The surface that the binder covers on its target, the sigma-B regulation protein RsbU from Cohnella, is the face of a few β-strands together with neighboring loops and the chain's flexible-looking start. It offers a greasy patch of valine, alanine, leucine and isoleucine side chains, bordered by charged residues and exposed backbone. RsbU is known as a phosphatase that helps switch on the general stress response in Bacillus and its relatives. The binder is a nanobody, a single antibody domain that reaches its target mainly through three loops, CDR1 to CDR3. All structures and binding outcomes here are computed, not measured, so they should not be read as experimental findings.

Target sequence: MSAPVTNDGYGGVSTVGRLLLMQDDLIQEADEAFCRLFGFTPHALTGIRFESILTRASQILYQLHFSPSLRLNGKVEEGRFTLKSGRAETVKIVVAAIAIQEGNEACYELLICQDR
Starting nanobody sequence: QVQLVESGGGSVQAGGSLRLSCAASGNVSSLYNMGWFRQGPGKEREGVASIVLRFRYAYYTDSVKGRFTISQDNAKNTIYLQMNSLKPEDTAMYFCAGSESLARGHLDPSEYDYWGRGTQVTVSS

Here is the predicted structure of the unmutated complex.
Amino acid sequence: MSAPVTNDGYGGVSTVGRLLLMQDDLIQEADEAFCRLFGFTPHALTGIRFESILTRASQILYQLHFSPSLRLNGKVEEGRFTLKSGRAETVKIVVAAIAIQEGNEACYELLICQDR
Amino acid sequence: QVQLVESGGGSVQAGGSLRLSCAASGNVSSLYNMGWFRQGPGKEREGVASIVLRFRYAYYTDSVKGRFTISQDNAKNTIYLQMNSLKPEDTAMYFCAGSESLARGHLDPSEYDYWGRGTQVTVSS
């Protein structure tokens, strides 16, 4: 299986972050771009639920629509949420997700960028 | 309906470079993924590189990582494949492909709806 590689095509400055979630939505990995874009350290994210870095309103939307659709269909092309950044700011984001297999484990890959 | 047209193929000595282009026309706003695939003599079509257009996020097969770069120019509805440090093993017909949905296998040909006619790349030793 090919490993993903961050490439923004705009002179090397990435505008998209990647998270890898376990089936229970715990963050297993956050790439360097995600951490830089949203002000997190990688260790601060590993092992917490993805929804915990969203505003409360976005947690409800994630649980009500996005997460069930991802589990049922294996993909969601667009979700719009408000993230609580590691800089104590709220940031509107766009998320796409797919179910993938990493080794023996089924996971969710999330691509995340700012909603401009 | 989307039309894909590849260009930029040709012959080059090993170690050389080529840049492929794929221009999309028609209902281009429906495209979610685009990618480059190749088929060598006696081989099955394999994914080389793909990009999720909205996120500009790229995936590469292992044998081309560090040598090939996919990019996009939304103003021209075009993706590119910059191929550096070419090897004889890279000799193949290269195809551009597009999908109207997020591909669950980013380099899986079965996930792509539209295909160009291909452009030949030949790398001599």

Residues are numbered sequentially along each chain, not by an antibody scheme. In the starting model, binder F55 in CDR2 sits among target V16, V94, V95, A96, L111, I112 and C113. Around it, binder Y57 and Y59 lie against the target's early loops, R54 forms a salt bridge with E78, Y32 in CDR1 hydrogen-bonds to the backbone of E77, and CDR3 runs beside K75, E77 and I98. Each mutant below is compared with the working design, meaning the best one so far.

Consider L102D, a substitution in CDR3. L102 rests against target K75, E77 and I98, while its own backbone hydrogen-bonds to K75 and E77. In terms of predicted binding, is the L102D mutant an improvement or a regression over the working design?

Result: A regression, and a large one in the model. The starting design stays in place. D102 has no reliably predicted placement, so its contacts can't be read. A likely reason is that a charged, water-loving side chain replaces a greasy one beside I98 and near the acidic E77.

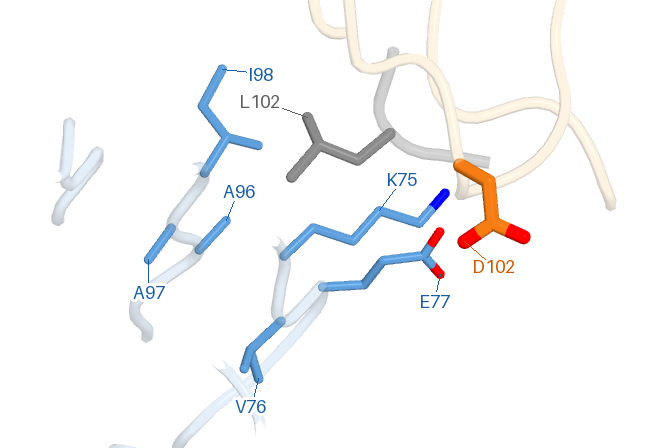
Close-up of L102D, the mutant laid onto the earlier design's pose, with the old side chain gray, the new one orange and target residues K75, V76, E77, A96, A97 and I98 blue. Each close-up shows one of several predicted models, with close polar atoms joined by dashes; the description keeps to bonds found in a majority of the models.

Two positions earlier in CDR3, E100 makes no lasting contact with the target. The substitution is E100Y, an acidic side chain exchanged for an aromatic one. If E100Y were adopted, would it be worth keeping for binding purposes?

Result: Yes, predicted binding improves with it, and E100Y becomes part of the working design. Y100 makes no lasting contact with the target either, so the contacts don't explain the gain.

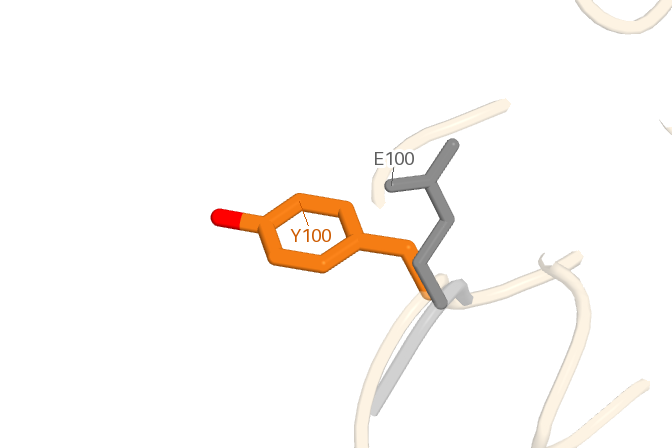
Close-up of E100Y, with no target residue close enough to be drawn.

Now take four substitutions together: F55N+Y59R+L102F+D108A. F55 fills the greasy patch, Y59 lies against P4 and E109 and hydrogen-bonds to E109, and L102 keeps its contacts with K75, E77 and I98. D108, in CDR3, has no lasting target contact. Does this mutant bind the target less well than the working design?

Result: Yes, much less well by prediction, and the working design is unchanged. None of the four new side chains is placed with confidence. Putting polar asparagine where F55 met greasy side chains probably hurts, but the four changes came together and their shares can't be separated.

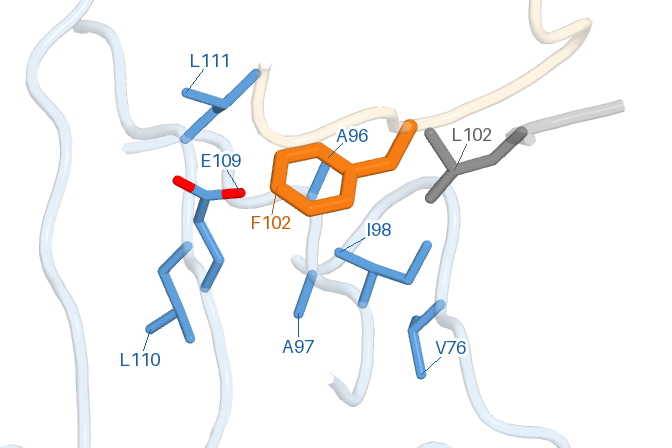
Close-up of L102F, with target residues V76, A96, A97, I98, E109, L110 and L111 drawn.

A103 is a small CDR3 residue that only grazes target I98. The substitution is A103N, which is larger and polar. Is the A103N mutant worse at binding than the working design?

Result: Yes, it is predicted to be worse, and it is set aside. N103 still only grazes I98, but the modelled binder shifts on the target, and the neighboring R104 now also meets G74. Perhaps a bulkier polar group is poorly suited to a spot beside isoleucine.

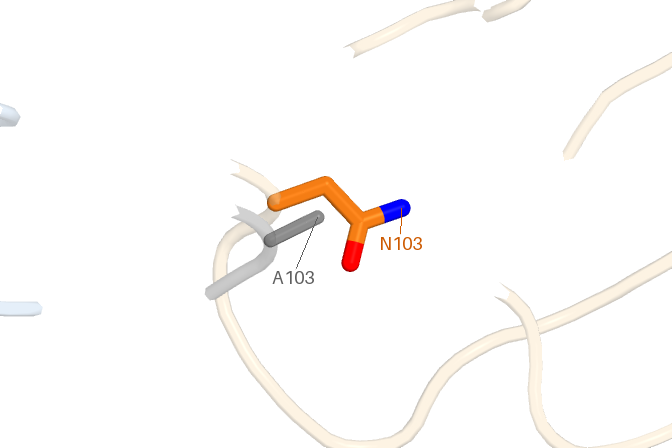
Close-up of A103N, with no target residue close enough to be drawn.

Return to F55 in CDR2, which touches V16, V94, A96, L111, I112 and C113 in the working design. The substitution is F55I, still greasy but no longer aromatic. In terms of predicted binding, is F55I an improvement or a regression?

Result: A regression, again a large one in the model, so F55 remains. The mutant has no trustworthy pose. Isoleucine suits a greasy setting, so the likely loss is the size and flat aromatic ring of phenylalanine.

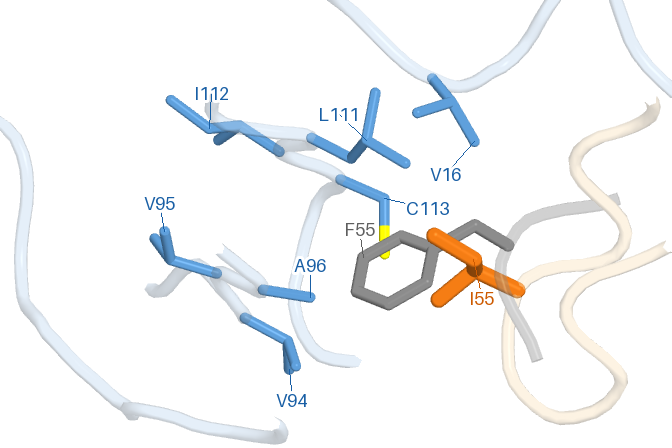
Close-up of F55I, with target residues V16, V94, V95, A96, L111, I112 and C113 drawn.

Y59, also in CDR2, lies against P4 and E109 and hydrogen-bonds to E109. Y59F removes only the hydroxyl group. If Y59F were adopted, would it be worth keeping for binding purposes?

Result: No, predicted binding declines sharply with it, and Y59 stays. F59 still lies against P4 and E109, but the hydrogen bond is gone. Losing that polar partner for an acidic residue is the plainest explanation.

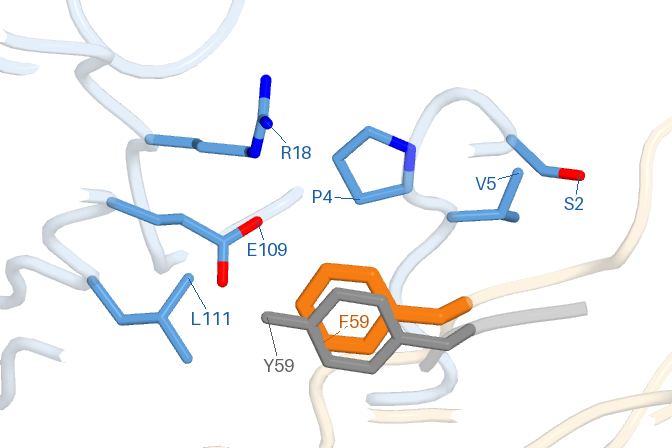
Close-up of Y59F, with target residues S2, P4, V5, R18, E109 and L111 drawn.

The next mutant combines Y32F+R54K+S101K+L102F. Y32 touches E77 and hydrogen-bonds to its backbone; R54 pairs with E78 though the like-charged R80 is near; S101 hydrogen-bonds to K75; L102 meets K75, E77 and I98. Does this mutant bind the target less well than the working design?

Result: Yes, far less well according to the model, and nothing is carried forward. F32 still touches E77 and K54 keeps the salt bridge, but K101 only brushes K75 and E77. F102 moves onto A96, A97, I98 and L111, while R104 gains contact with I98. The hydrogen bonds formerly made at 32, 101 and 102 are all missing, which may outweigh the added greasy contact. No single substitution can be blamed.

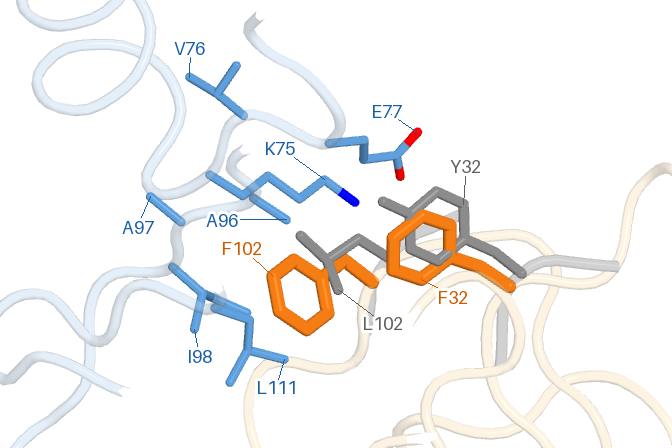
Close-up of L102F and Y32F, with target residues K75, V76, E77, A96, A97, I98 and L111 drawn.

Y57 in CDR2 lies against T6, V16, R18 and L111. The substitution is Y57E, an aromatic side chain exchanged for an acidic one. Is the Y57E mutant worse at binding than the working design?

Result: Yes, much worse in the prediction, so Y57 is retained. No confident placement emerges for E57. R18 might welcome a negative charge, but V16 and L111 would not, and the loss of aromatic bulk beside them is the likelier problem.

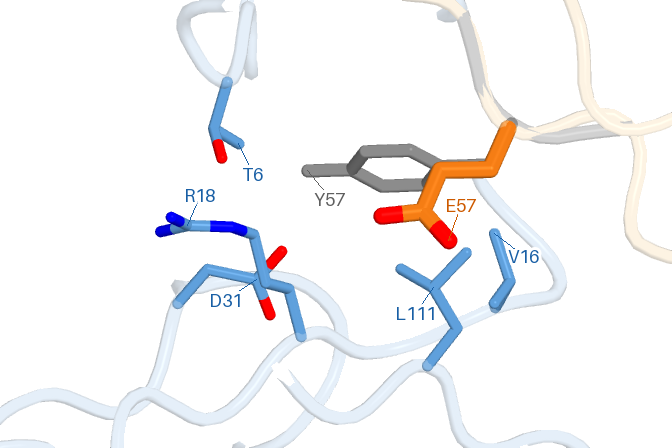
Close-up of Y57E, the mutant laid onto the earlier design's pose, with target residues T6, V16, R18, D31 and L111 drawn.

At F55, surrounded by V16, V94, A96, L111, I112 and C113, consider F55R, which is long and positively charged. In terms of predicted binding, is F55R an improvement or a regression over the working design?

Result: A regression, and a severe one by computation; F55 stays. The model can't settle R55 into a dependable pose. Burying a charge among greasy side chains is costly, and here it also takes away the aromatic ring.

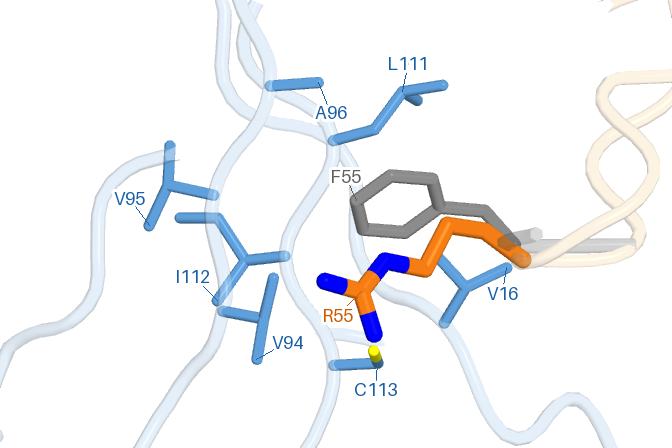
Close-up of F55R, the mutant laid onto the earlier design's pose, with target residues V16, V94, V95, A96, L111, I112 and C113 drawn.

The same position can also be made smaller while remaining greasy, with F55V. The contacts at stake are again those with V16, V94, A96, L111, I112 and C113. If F55V were adopted, would it be worth keeping for binding purposes?

Result: No, predicted binding falls a long way, and the working design keeps F55. V55 has no confident placement. Valine is much smaller than phenylalanine and has no ring, so it probably leaves the patch underfilled.

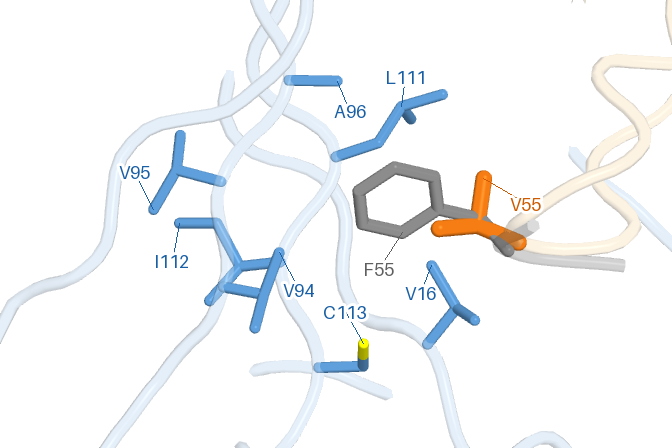
Close-up of F55V, with target residues V16, V94, V95, A96, L111, I112 and C113 drawn.

Four neighbors in CDR3 now change together: A103P+R104K+G105R+H106Y. A103 grazes I98, R104 lies against K75, G105 has no lasting contact, and H106 touches I98 and hydrogen-bonds to E109. Does this mutant bind the target less well than the working design?

Result: No, it is predicted to bind better, and all four substitutions join E100Y in the working design. K104 hydrogen-bonds to the backbone of N73 and touches G74 and K75. Y106 keeps both of H106's contacts, P103 still grazes I98, and R105 touches nothing steadily. Elsewhere, A58 and Y60 gain contact with V5, and D62 hydrogen-bonds to S2, while V52 loses L111 and Y59 loses E109. The new hydrogen bonds may outweigh those losses, though the gain can't be assigned to any one change.

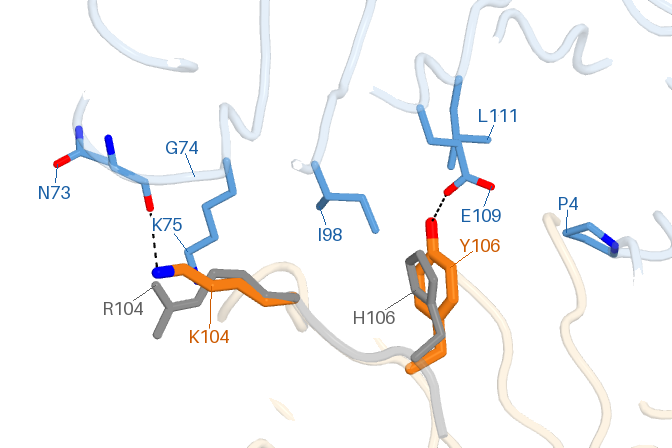
Close-up of R104K and H106Y, with target residues P4, N73, G74, K75, I98, E109 and L111 drawn.

Against this updated design comes Y32F+R54K+P103S+K104R. Y32 touches E77 and hydrogen-bonds to its backbone, R54 pairs with E78 and touches V94, P103 grazes I98, and K104 holds the N73 backbone beside G74 and K75. Is this mutant worse at binding than the working design?

Result: Yes, far worse by prediction, and it is dropped. F32 still touches E77, K54 keeps its salt bridge, and S103 still grazes I98, but R104 turns to I98 and gives up the N73 hydrogen bond. Contacts from F55 to I112, D62 to S2 and L102 to E77 also disappear. Fewer hydrogen bonds could account for the decline, with the blame shared in unknown proportions.

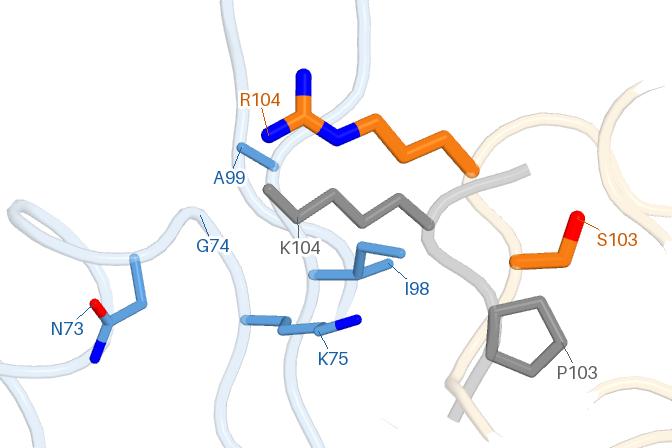
Close-up of K104R and P103S, with target residues N73, G74, K75, I98 and A99 drawn.

Next is F55L+Y57F+Y100T+L102S. F55 fills the greasy patch, and Y57 lies against P4, V16, R18 and L111 and now hydrogen-bonds to E109. Y100 just grazes E77, and L102 meets K75, E77 and I98. In terms of predicted binding, is this mutant an improvement or a regression?

Result: A regression, once more a large one in the model, and the working design stands. All four new side chains lack a confident pose. Less greasy and aromatic bulk at 55 and 102 is a reasonable suspicion, but the combination doesn't isolate it.

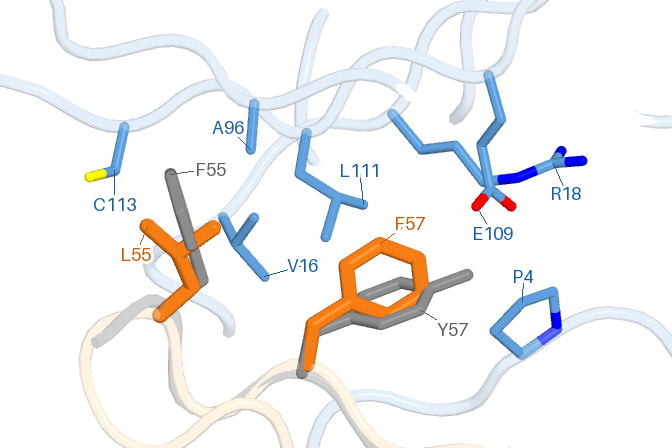
Close-up of F55L and Y57F, the mutant laid onto the earlier design's pose, with target residues P4, V16, R18, A96, E109, L111 and C113 drawn.

Y32 in CDR1 can be tested alone with Y32W, a larger aromatic. The old residue touches E77 and hydrogen-bonds to its backbone. If Y32W were adopted, would it be worth keeping for binding purposes?

Result: No, predicted binding drops heavily with it, so Y32 remains. W32 still touches E77 but loses the hydrogen bond, and S71 in the framework picks up a contact with G9. The missing hydrogen bond is a likely cause, and the extra bulk may add to it.

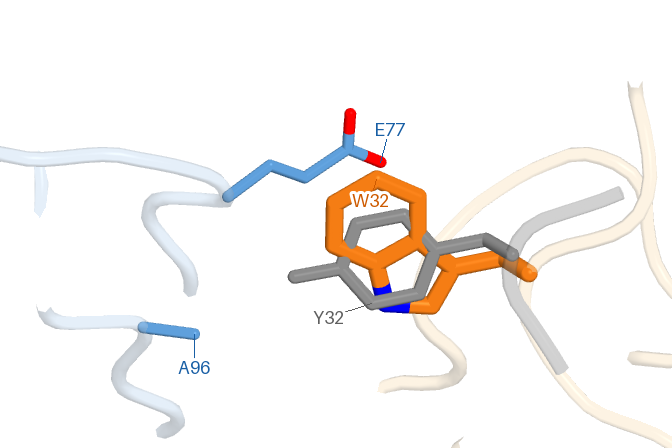
Close-up of Y32W, with target residues E77 and A96 drawn.

Y32F keeps the ring of Y32 and removes only the hydroxyl, again putting the hydrogen bond to the E77 backbone at stake. Does the Y32F mutant bind the target less well than the working design?

Result: Yes, less well by prediction, though without the steep fall computed for Y32W. The working design is kept. F32 still touches E77 but has lost the hydrogen bond, which fits the decline. Framework and CDR2 contacts from A58 and Y60 to V5, and from K65 to the A3 backbone, also vanish.

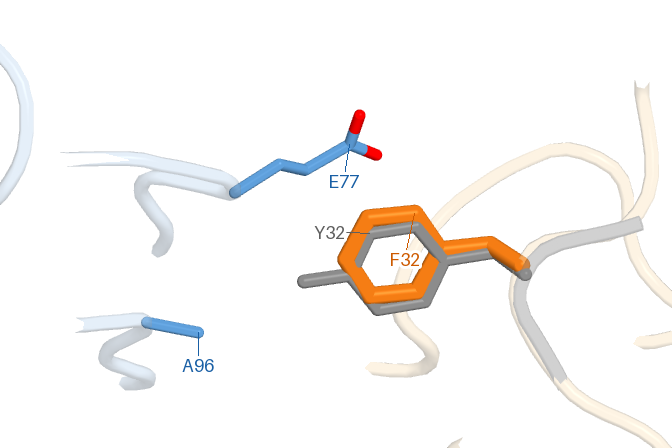
Close-up of Y32F, with target residues E77 and A96 drawn.

The best design overall is therefore the starting nanobody with E100Y+A103P+R104K+G105R+H106Y, and its predicted binding is far better than the start's.

Final nanobody sequence: QVQLVESGGGSVQAGGSLRLSCAASGNVSSLYNMGWFRQGPGKEREGVASIVLRFRYAYYTDSVKGRFTISQDNAKNTIYLQMNSLKPEDTAMYFCAGSYSLPKRYLDPSEYDYWGRGTQVTVSS

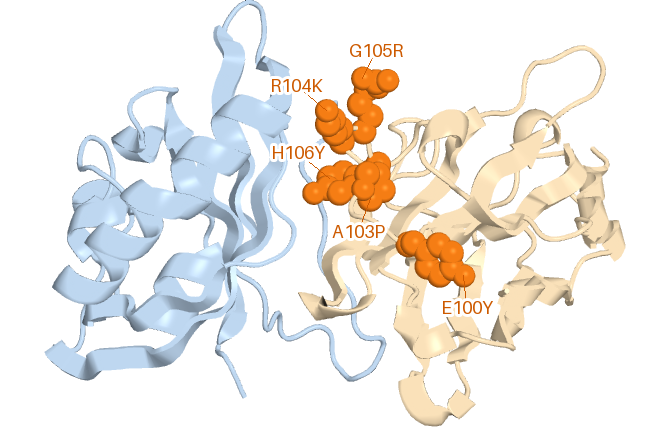
The whole final complex, with the target pale blue, the binder pale orange and the side chains that differ from the start shown as orange spheres.

What does this target want from a binder? The predictions favor a large aromatic at 55 to fill the patch formed by V16, V94, V95, A96, L111, I112 and C113. Isoleucine, valine and arginine each fail there alone, and asparagine and leucine fail in combinations. Position 57 favors tyrosine over an acidic residue; phenylalanine there was tried only in company, so the value of its hydroxyl is open.

Hydroxyl groups matter at the edges. Y32 is favored over both phenylalanine and tryptophan, consistent with its hydrogen bond to the E77 backbone. Y59 is favored over phenylalanine, but that comparison predates the CDR3 changes, after which Y59 no longer contacts E109 and Y57 and Y106 hydrogen-bond to it instead.

In CDR3, position 102 favors greasy leucine over acidic aspartate; phenylalanine and serine appear only in losing combinations. Position 103 disfavors asparagine. Proline at 103, lysine at 104, arginine at 105 and tyrosine at 106 are supported as a set, not one by one. Tyrosine is favored over glutamate at 100 for reasons the contacts don't reveal. R54 pairs with E78, and lysine keeps that pairing, but both mutants carrying it also changed other residues, so its own effect is unknown.

Above all, the predictions advise against placing charge or too little bulk in the greasy patch, and against giving up hydrogen bonds at its rim merely to keep a similar shape.